Side-chain variants of a minibinder against LolSOBPb

The target was LolSOBPb, from Phlebotominae.

Target sequence: MRYQYFILFAFFFLAYQTRAESPQRKCLRELEGTQVNCITYCTYNHYGFTNKNYKITKKHIEKFRDILIEYKAIPLSDNSKITNHIKACAKKAKSKVSNTTEEKCEKLVEYYKCVVDGKTLSWNLYAKVIDKYDKTFNV

Starting binder sequence: MTAKEFAKRLKELGKKEAKGNGSLSAAIAIFQEQFMFADTKEEEERVVRSFQIWLENNGFGDLLKEILS

This is the structural model for those sequences.
């Protein structure tokens, strides 16, 4: 057996293993201890729920809705209800003045808390969906 | 103290101080999410250590001491 090919295969396998991260794990690792309040921005940027400029566009709102429906936290028949709920939360977040990175990150945490209100979208259903969606990434 | 005991005391003791403090309120919400997503005891402990470091670095050292007491 060629020793070189075995080592190269093992090396590539180990490299793949050490870089296989979901957004939750990567964002926690990069921001822990110093910028914890920016973890939501970091994960939501990977998920397509916001852009790198902390903005929540129509595209981002629709992606969030689509993921909730695809992973069955929200029935398809409630498409309009969840869309309008997320839009209202995005509008509320947009109305807050934010000048520093910390303030912008906190605004996105408030957006998350608005969407996951325990009425339109419970935390338990949200968490199940995000846990599954997060694990589809290799970042 | 176990990671679960820390999480319980943080929720109880941090709630009052988080009123009127947007930074702490946001951080507690994120901790609760990250703690729930932890798949192993080792990951739970890492999340707790990360939050303890954050509390210390952001002026919440007295709250941290109270939680750990």
């Amino acid at each position: 057996m060629r020793y070189q090919y075995f080592i190269l295969f093992a090396f590539f396998f180990l490299a793949y293993q050490t870089r296989a991260e979901s957004p939750q794990r990567k964002c926690l690792r990069e921001l822990e201890g110093t910028q914890v309040n920016c973890i939501t921005y970091c994960t939501y940027n990977h998920y397509g729920f916001t852009n790198k400029n902390y903005k929540i566009t129509k595209k981002h709102i629709e992606k969030f809705r689509d993921i909730l429906i695809e992973y069955k936290a929200i029935p398809l028949s409630d498409n309009s209800k969840i869309t309008n709920h997320i839009k209202a939360c995005a509008k509320k977040a947009k109305s807050k003045v934010s000048n520093t990175t910390e303030e912008k990150c906190e605004k996105l945490v408030e957006y998350y808390k608005c969407v996951v209100d325990g009425k339109t979208l419970s935390w338990n259903l949200y968490a199940k969906v995000i846990d599954k969606y997060d694990k589809t990434f290799n970042v | 103290m176990t990671a679960k005991e820390f999480a319980k005391r943080l929720k109880e003791l941090g709630k009052k101080e988080a009123k009127g403090n947007g930074s702490l309120s946001a951080a507690i919400a994120i901790f609760q999410e990250q703690f729930m997503f932890a798949d192993t005891k080792e990951e739970e402990e890492r999340v707790v250590r990360s939050f303890q470091i954050w509390l210390e670095n952001n002026g919440f050292g007295d709250l941290l001491k109270e939680i750990l007491s």

All structures and binding effects described here came from computation, and none was measured.

1. With L10F and G22R, the binder was predicted to bind far more tightly than the starting design. Gly22, in helix 2, had only grazed target Glu106, whereas Arg22 lay against it and formed salt bridges with both Glu106 and Glu110. Position 10 made no lasting target contact before or after, so charge pairing was the likelier cause, although the edits were not separated. This mutant became the parent.

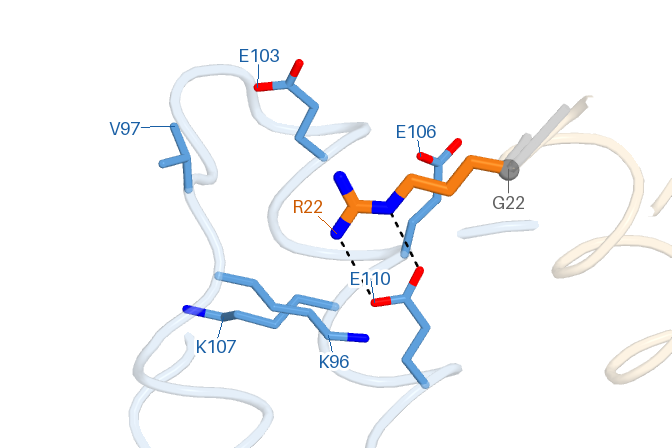
G22R near target Glu106 and Glu110, with the old side chain in gray, the new one in orange and target residues in blue. Throughout, dashed lines are the polar contacts of just the one model drawn; the discussion ignores those that don't recur across predictions.

2. The affinity of the R46I/F51E mutant was estimated to be far lower than the parent's. No reliable bound structure emerged. In the parent, Arg46 had paired with target Glu32 and Phe51 had covered target Val36, so the edits plausibly cost helix 3 a salt bridge while placing a charge in nonpolar surroundings.

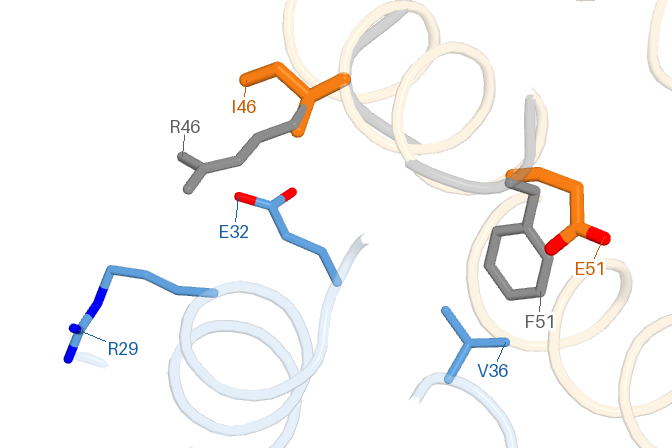
R46I and F51E laid onto the parent's pose, with target Arg29, Glu32 and Val36.

3. M36A and D39E increased the predicted affinity. Asp39, in a binder loop, had paired with target Lys135; the longer Glu39 also reached target Arg25, despite lying near the like-charged Asp131. Ala36 gave up most of the methionine's contact with target Trp123. The longer reach may have helped, but neither edit was tested alone. Both were carried forward.

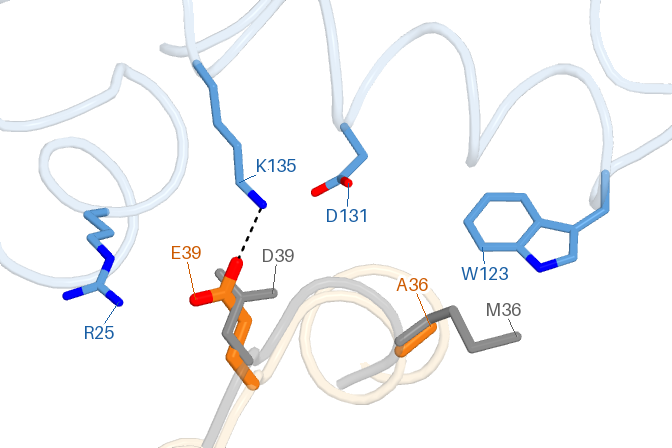
D39E and M36A with target Arg25, Trp123, Asp131 and Lys135.

4. With S23A and E33M, modelled engagement with the target remained about steady. Ala23 kept the backbone hydrogen bond to target Asn37 but lost the serine's side-chain bonds to Asn37, Glu102 and Glu106. Glu33 had rested on target Trp123, and Met33 extended this contact to Tyr112, Tyr126 and Ala127. Loss and gain may have cancelled, and the parent was retained.

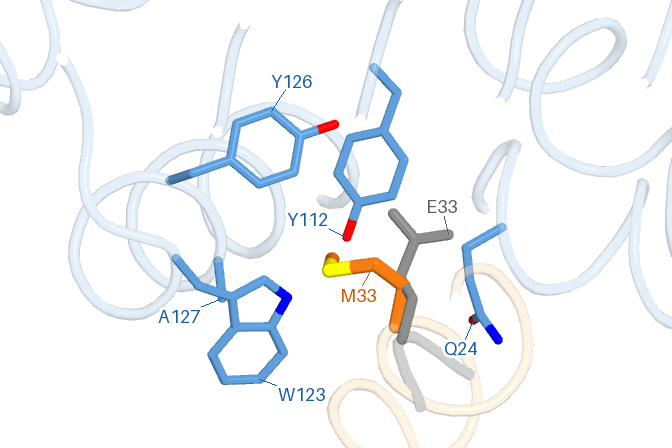
E33M among target Tyr112, Trp123, Tyr126 and Ala127.

5. The binder carrying S23N, E33P and F37Y was predicted to bind far more loosely. It could not be placed reliably on the target, leaving its contacts unknown. Proline lacks the amide hydrogen needed within a helix, so disruption of helix 2 by Pro33 was a reasonable suspicion, though the other edits may have contributed.

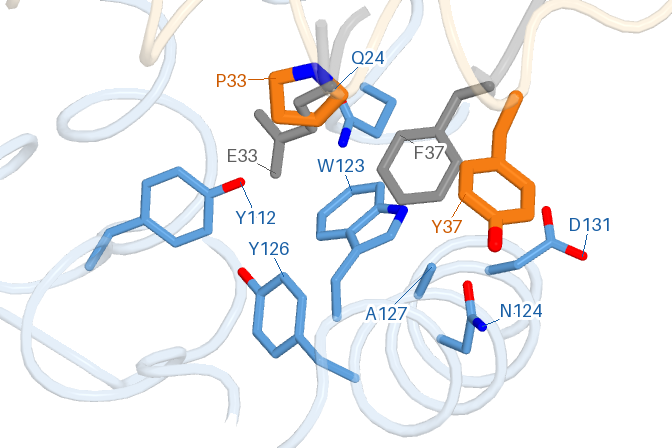
F37Y and E33P laid onto the parent's pose, with target Gln24, Trp123 and Ala127.

6. For S23H with F37I, affinity was estimated to be far below the parent's. His23 still bonded to target Glu102 and Glu106 but lost both backbone and side-chain bonds to Asn37, suggesting that the ring did not fit the serine's place. Phe37 had contacted target Gln24, Ala127 and Ile130, of which Ile37 kept only Gln24. Either loss could have mattered.

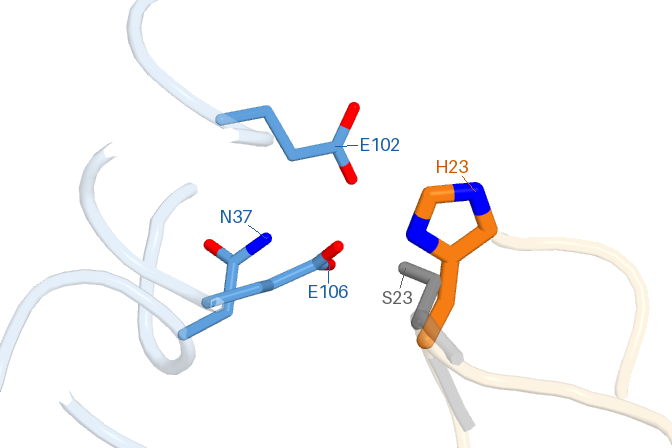
S23H beside target Asn37, Glu102 and Glu106.

7. R22K and R46E decreased the computed affinity. Lys22 lost the arginine's salt bridge to target Glu110 and lay near the target's positive Lys96. Glu46 gained a bridge to target Arg25 and contact with Leu28, but faced Glu32, the former partner of Arg46, with a like charge. Binder Glu39 also lost its bridge to Arg25. Repulsion at either edited site may have outweighed the new pairing.

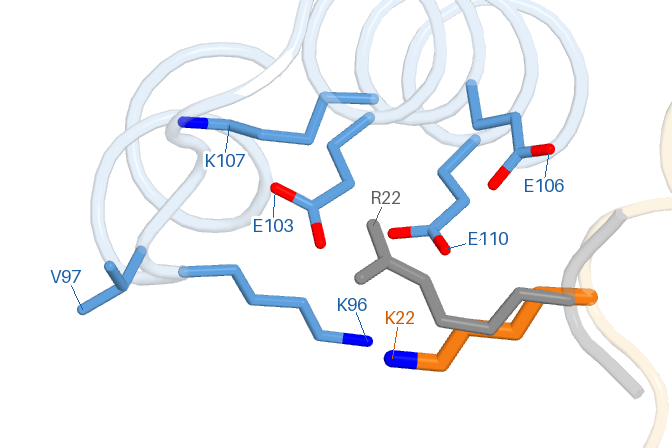
R22K with target Lys96, Glu106 and Glu110.

8. With S23Q, A29V and F37S, predicted engagement faded sharply. Gln23 kept the backbone bond to target Asn37, but its side chain bonded only to Glu102. Position 29 shifted from target Lys113 to Val109 and Tyr112, and Ser37 exchanged the phenylalanine's packing for a hydrogen bond to target Asp131. Binder Ser25, Gln34 and Glu39 also lost polar contacts, suggesting that helix 2 sat less well along its length.

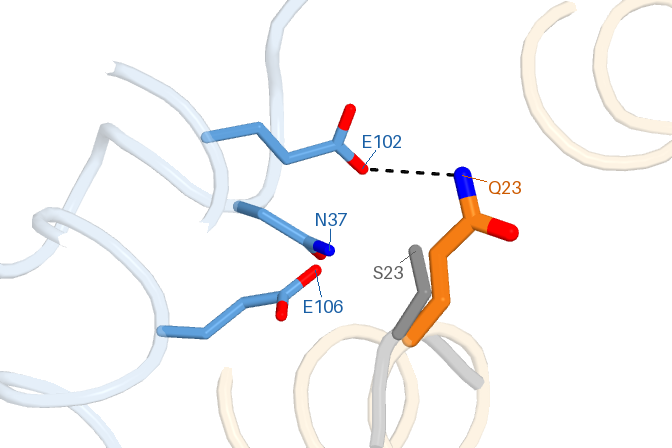
S23Q beside target Asn37, Glu102 and Glu106.

9. The F37I/E43D mutant was predicted to bind much like the parent and was not kept. Ile37 lost target Ala127 but lay against Gln24, Ile130, Asp131 and Asp134, with a backbone hydrogen bond to Lys135. Asp43 preserved the glutamate's bridge to target Arg25. Tolerance of isoleucine here pointed to His23 as the likelier liability in mutant 6.

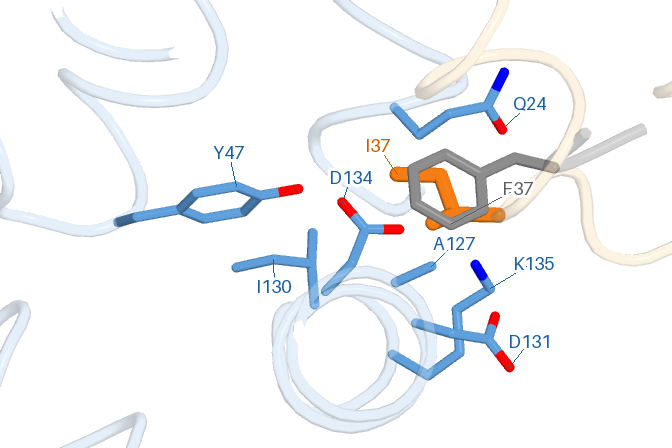
F37I among target Gln24, Ile130, Asp131, Asp134 and Lys135.

10. The estimated affinity of the F37V/I53A mutant was close to that of the parent, which stayed in place. Val37 retained contact with target Gln24 and Ile130 and added Asp131 and a backbone bond to Lys135. Ala53 no longer reached target Gly33. Apparently neither a ring at position 37 nor bulk at position 53 was essential.

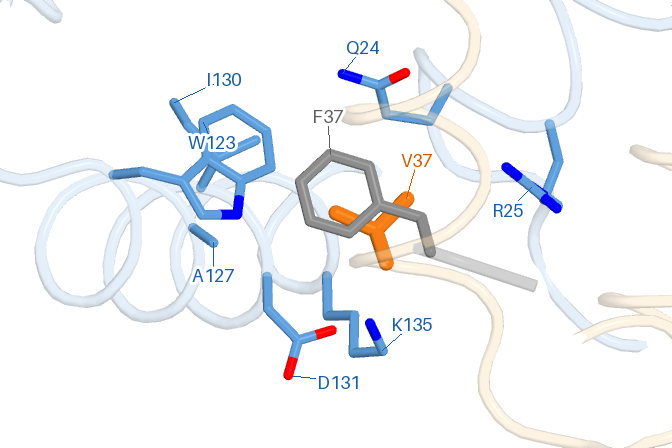
F37V among target Gln24, Ile130, Asp131 and Lys135.

11. R22G, A26S and W54Y greatly decreased the predicted affinity. Gly22 gave up the bridge to target Glu110. Ser26 stayed against target Val109 and bonded to Glu106, while binder Ser23 lost its bonds to Glu102 and Glu106, perhaps partly through competition. Tyr54 kept target Val36 and made a backbone bond with Gly33, but lost the tryptophan's contact with Thr34. The cost could not be assigned to a single edit.

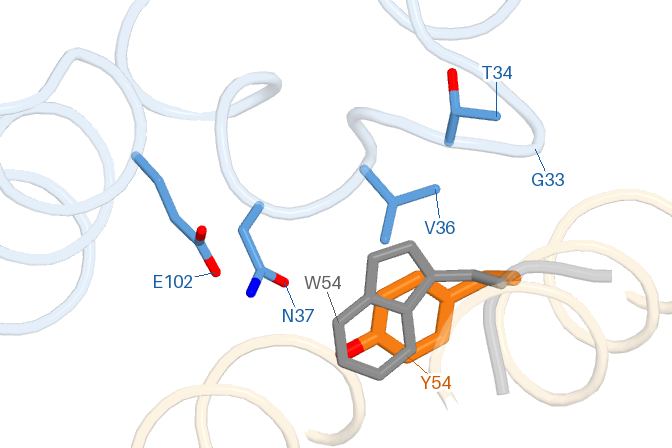
W54Y beside target Gly33, Thr34 and Val36.

12. With R22Y, E33N and W54N, modelled engagement weakened. Tyr22 rested on target Glu110 but had no charge to pair with it. Asn33 replaced packing on target Trp123 with hydrogen bonds to Tyr112 and Trp123, and Asn54 stayed by target Gly33 and Val36 but left Thr34. The new polar bonds apparently did not repay the lost salt bridge and aromatic surface.

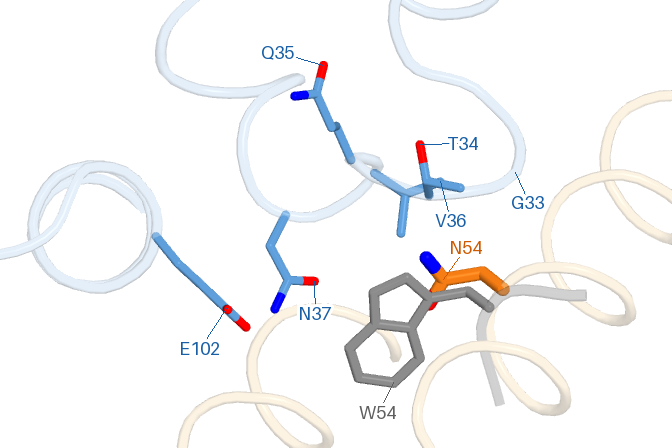
W54N beside target Gly33, Thr34 and Val36.

13. The binder with V47F and W54T was expected to bind far more loosely. No dependable model of the complex was obtained. Val47 had only brushed target Leu28, whereas Trp54 had spanned target Gly33, Thr34 and Val36. Crowding by phenylalanine and loss of the broad indole ring were both possible causes.

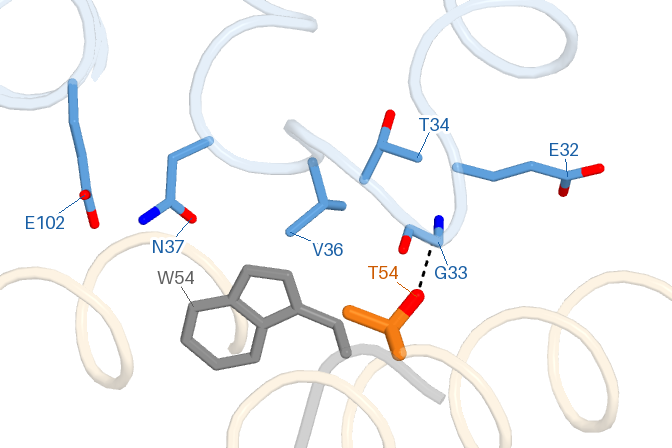
W54T laid onto the parent's pose, with target Gly33, Thr34 and Val36.

14. For F37Y with E43D, affinity was estimated to be near the parent's, and the mutant was set aside. Tyr37 met the same target residues as phenylalanine, namely Gln24, Ala127 and Ile130. Asp43 still paired with target Arg25, although binder Glu39 ceased to. Both edits conserved the local chemistry, which probably explained the lack of change.

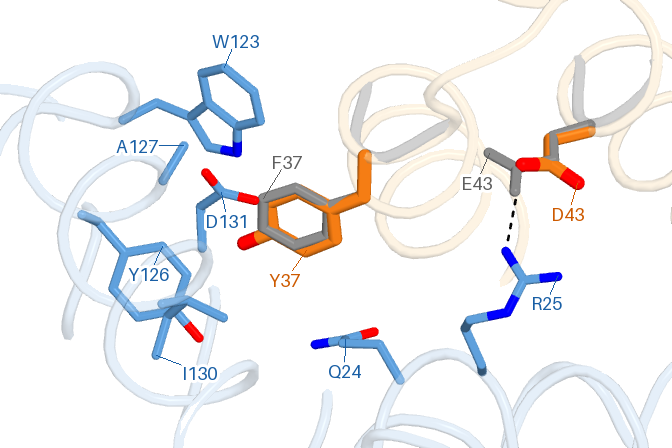
F37Y and E43D with target Gln24, Arg25, Ala127 and Ile130.

15. S50F and I53Y lowered the computed affinity by a wide margin. Ser50 had touched target Glu32 and bonded to the backbone of Gly33. Phe50 lost that bond and spread over target Leu28, Leu31, Glu32, Gly33 and Val36, while Tyr53 remained against Gly33. Binder Ser23 and Gln34 lost contacts with target Glu106 and Ile39, respectively, so the rings may have wedged helix 2 out of position.

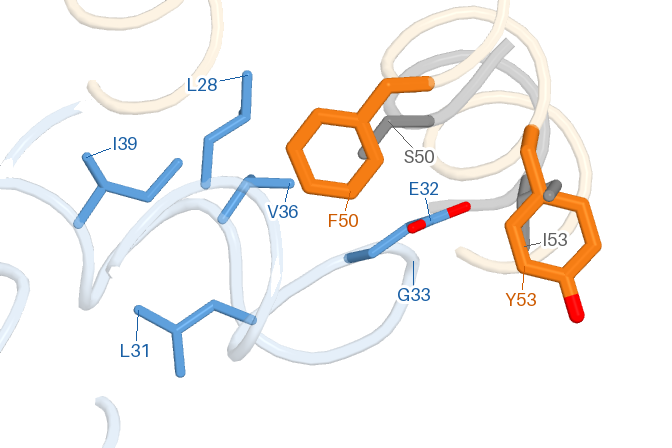
S50F and I53Y with target Leu28, Leu31, Glu32, Gly33 and Val36.

16. With L13K, I30V and F37Y, predicted engagement intensified. Val30 kept the isoleucine's nonpolar contacts with target Ile39 and Val109 but no longer pressed on Asn37. Binder Tyr37 kept the phenylalanine's partners, and position 13 had no stable target contact in either form. The contacts did not clearly explain the gain, though the neutral result for F37Y in mutant 14 suggested a role for the other edits. This mutant became the parent.

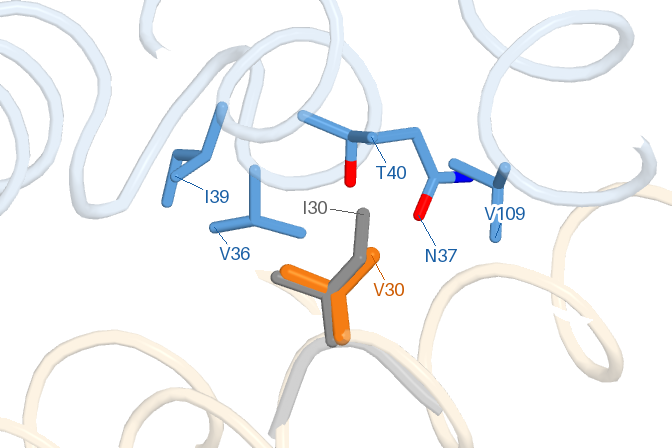
I30V among target Asn37, Ile39 and Val109.

17. The binder bearing R22S, S50I and I53H was predicted to bind about as tightly as the parent and was not adopted. Ser22 replaced the arginine's bridges to target Glu106 and Glu110 with a hydrogen bond to Glu106. Ile50 lost the bond to target Gly33 but added contact with Leu28, and His53 made no persistent contact. The added packing may have offset these losses.

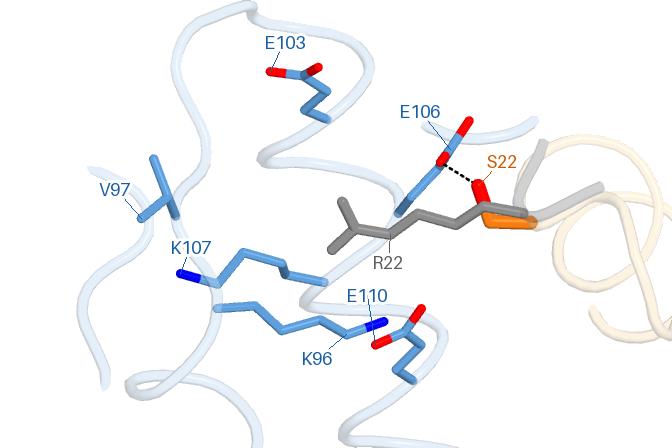
R22S near target Val97, Glu106 and Glu110.

18. The affinity of the R22G/S25W mutant was estimated to be close to the parent's. Gly22 again forfeited the arginine's charge pairing. Trp25 traded the serine's hydrogen bond to target Lys113 for packing across Val109, Glu110 and Lys113, which may have compensated on the same target helix. The parent was unchanged.

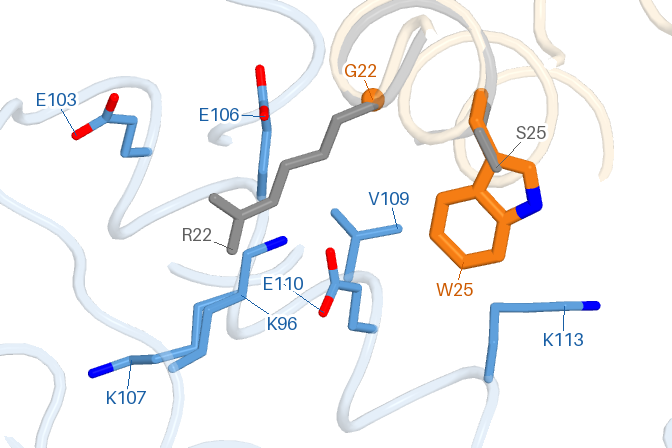
R22G and S25W with target Glu106, Val109, Glu110 and Lys113.

19. E33M and W54Y left the predicted affinity roughly matched to the parent's, and neither was carried forward. Position 33 moved from target Tyr112 to Tyr126, Ala127 and Ile130, while binder Tyr37 left Ala127 and Ile130, so packing seemed merely redistributed. Tyr54 kept target Val36 and added a backbone bond with Gly33, making W54Y alone an unlikely explanation for mutant 11.

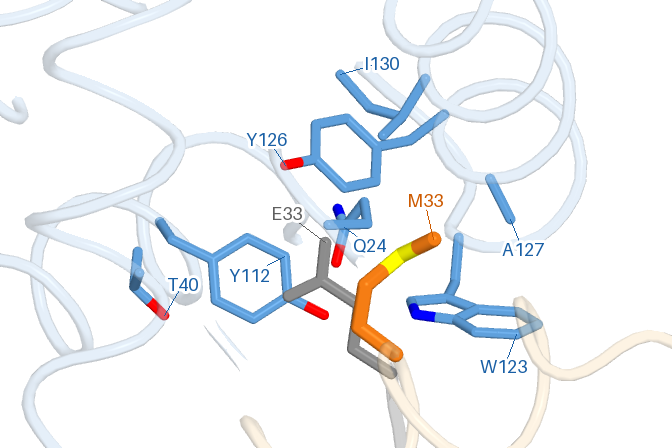
E33M among target Tyr112, Tyr126, Ala127 and Ile130.

The best design overall was mutant 16, which carried L10F, L13K, G22R, I30V, M36A, F37Y and D39E. It was predicted to bind far more tightly than the starting design, through a confidently modelled interface.

Final binder sequence: MTAKEFAKRFKEKGKKEAKGNRSLSAAIAVFQEQFAYAETKEEEERVVRSFQIWLENNGFGDLLKEILS

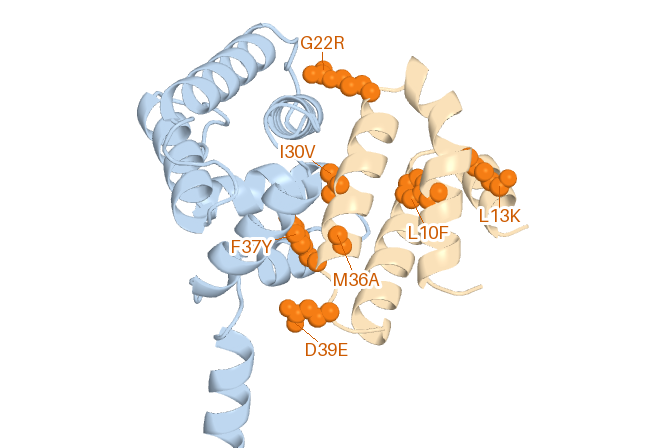
The final complex, with the target in pale blue, the binder in pale orange and side chains that differ from the start as orange spheres.

Because edits were always combined, the preferences of individual positions remained inferences. The predictions favored an interface carried mainly by binder helix 2. Arginine suited position 22, opposite target Glu106 and Glu110, although it was dispensable in mutants that added packing at position 25 or 50. Position 23 favored a small residue that preserved the backbone bond to target Asn37. Compact nonpolar residues, Ala26 and Val30, covered the target's Val109 and Ile39. Position 37 accepted phenylalanine, tyrosine, isoleucine or valine against target Gln24 and Ile130.

Beyond that helix, the predictions favored acidic residues at binder positions 39 and 43, facing the target's Arg25 and Lys135, and arginine at 46, facing target Glu32. They also favored aromatic residues at 51 and 54, over target Val36. They disfavored mutants with larger residues at 23, proline at 33, serine at 26 or 37, isoleucine or glutamate at 46, glutamate at 51, small polar residues at 54, or added rings at 47 or at 50 and 53 together.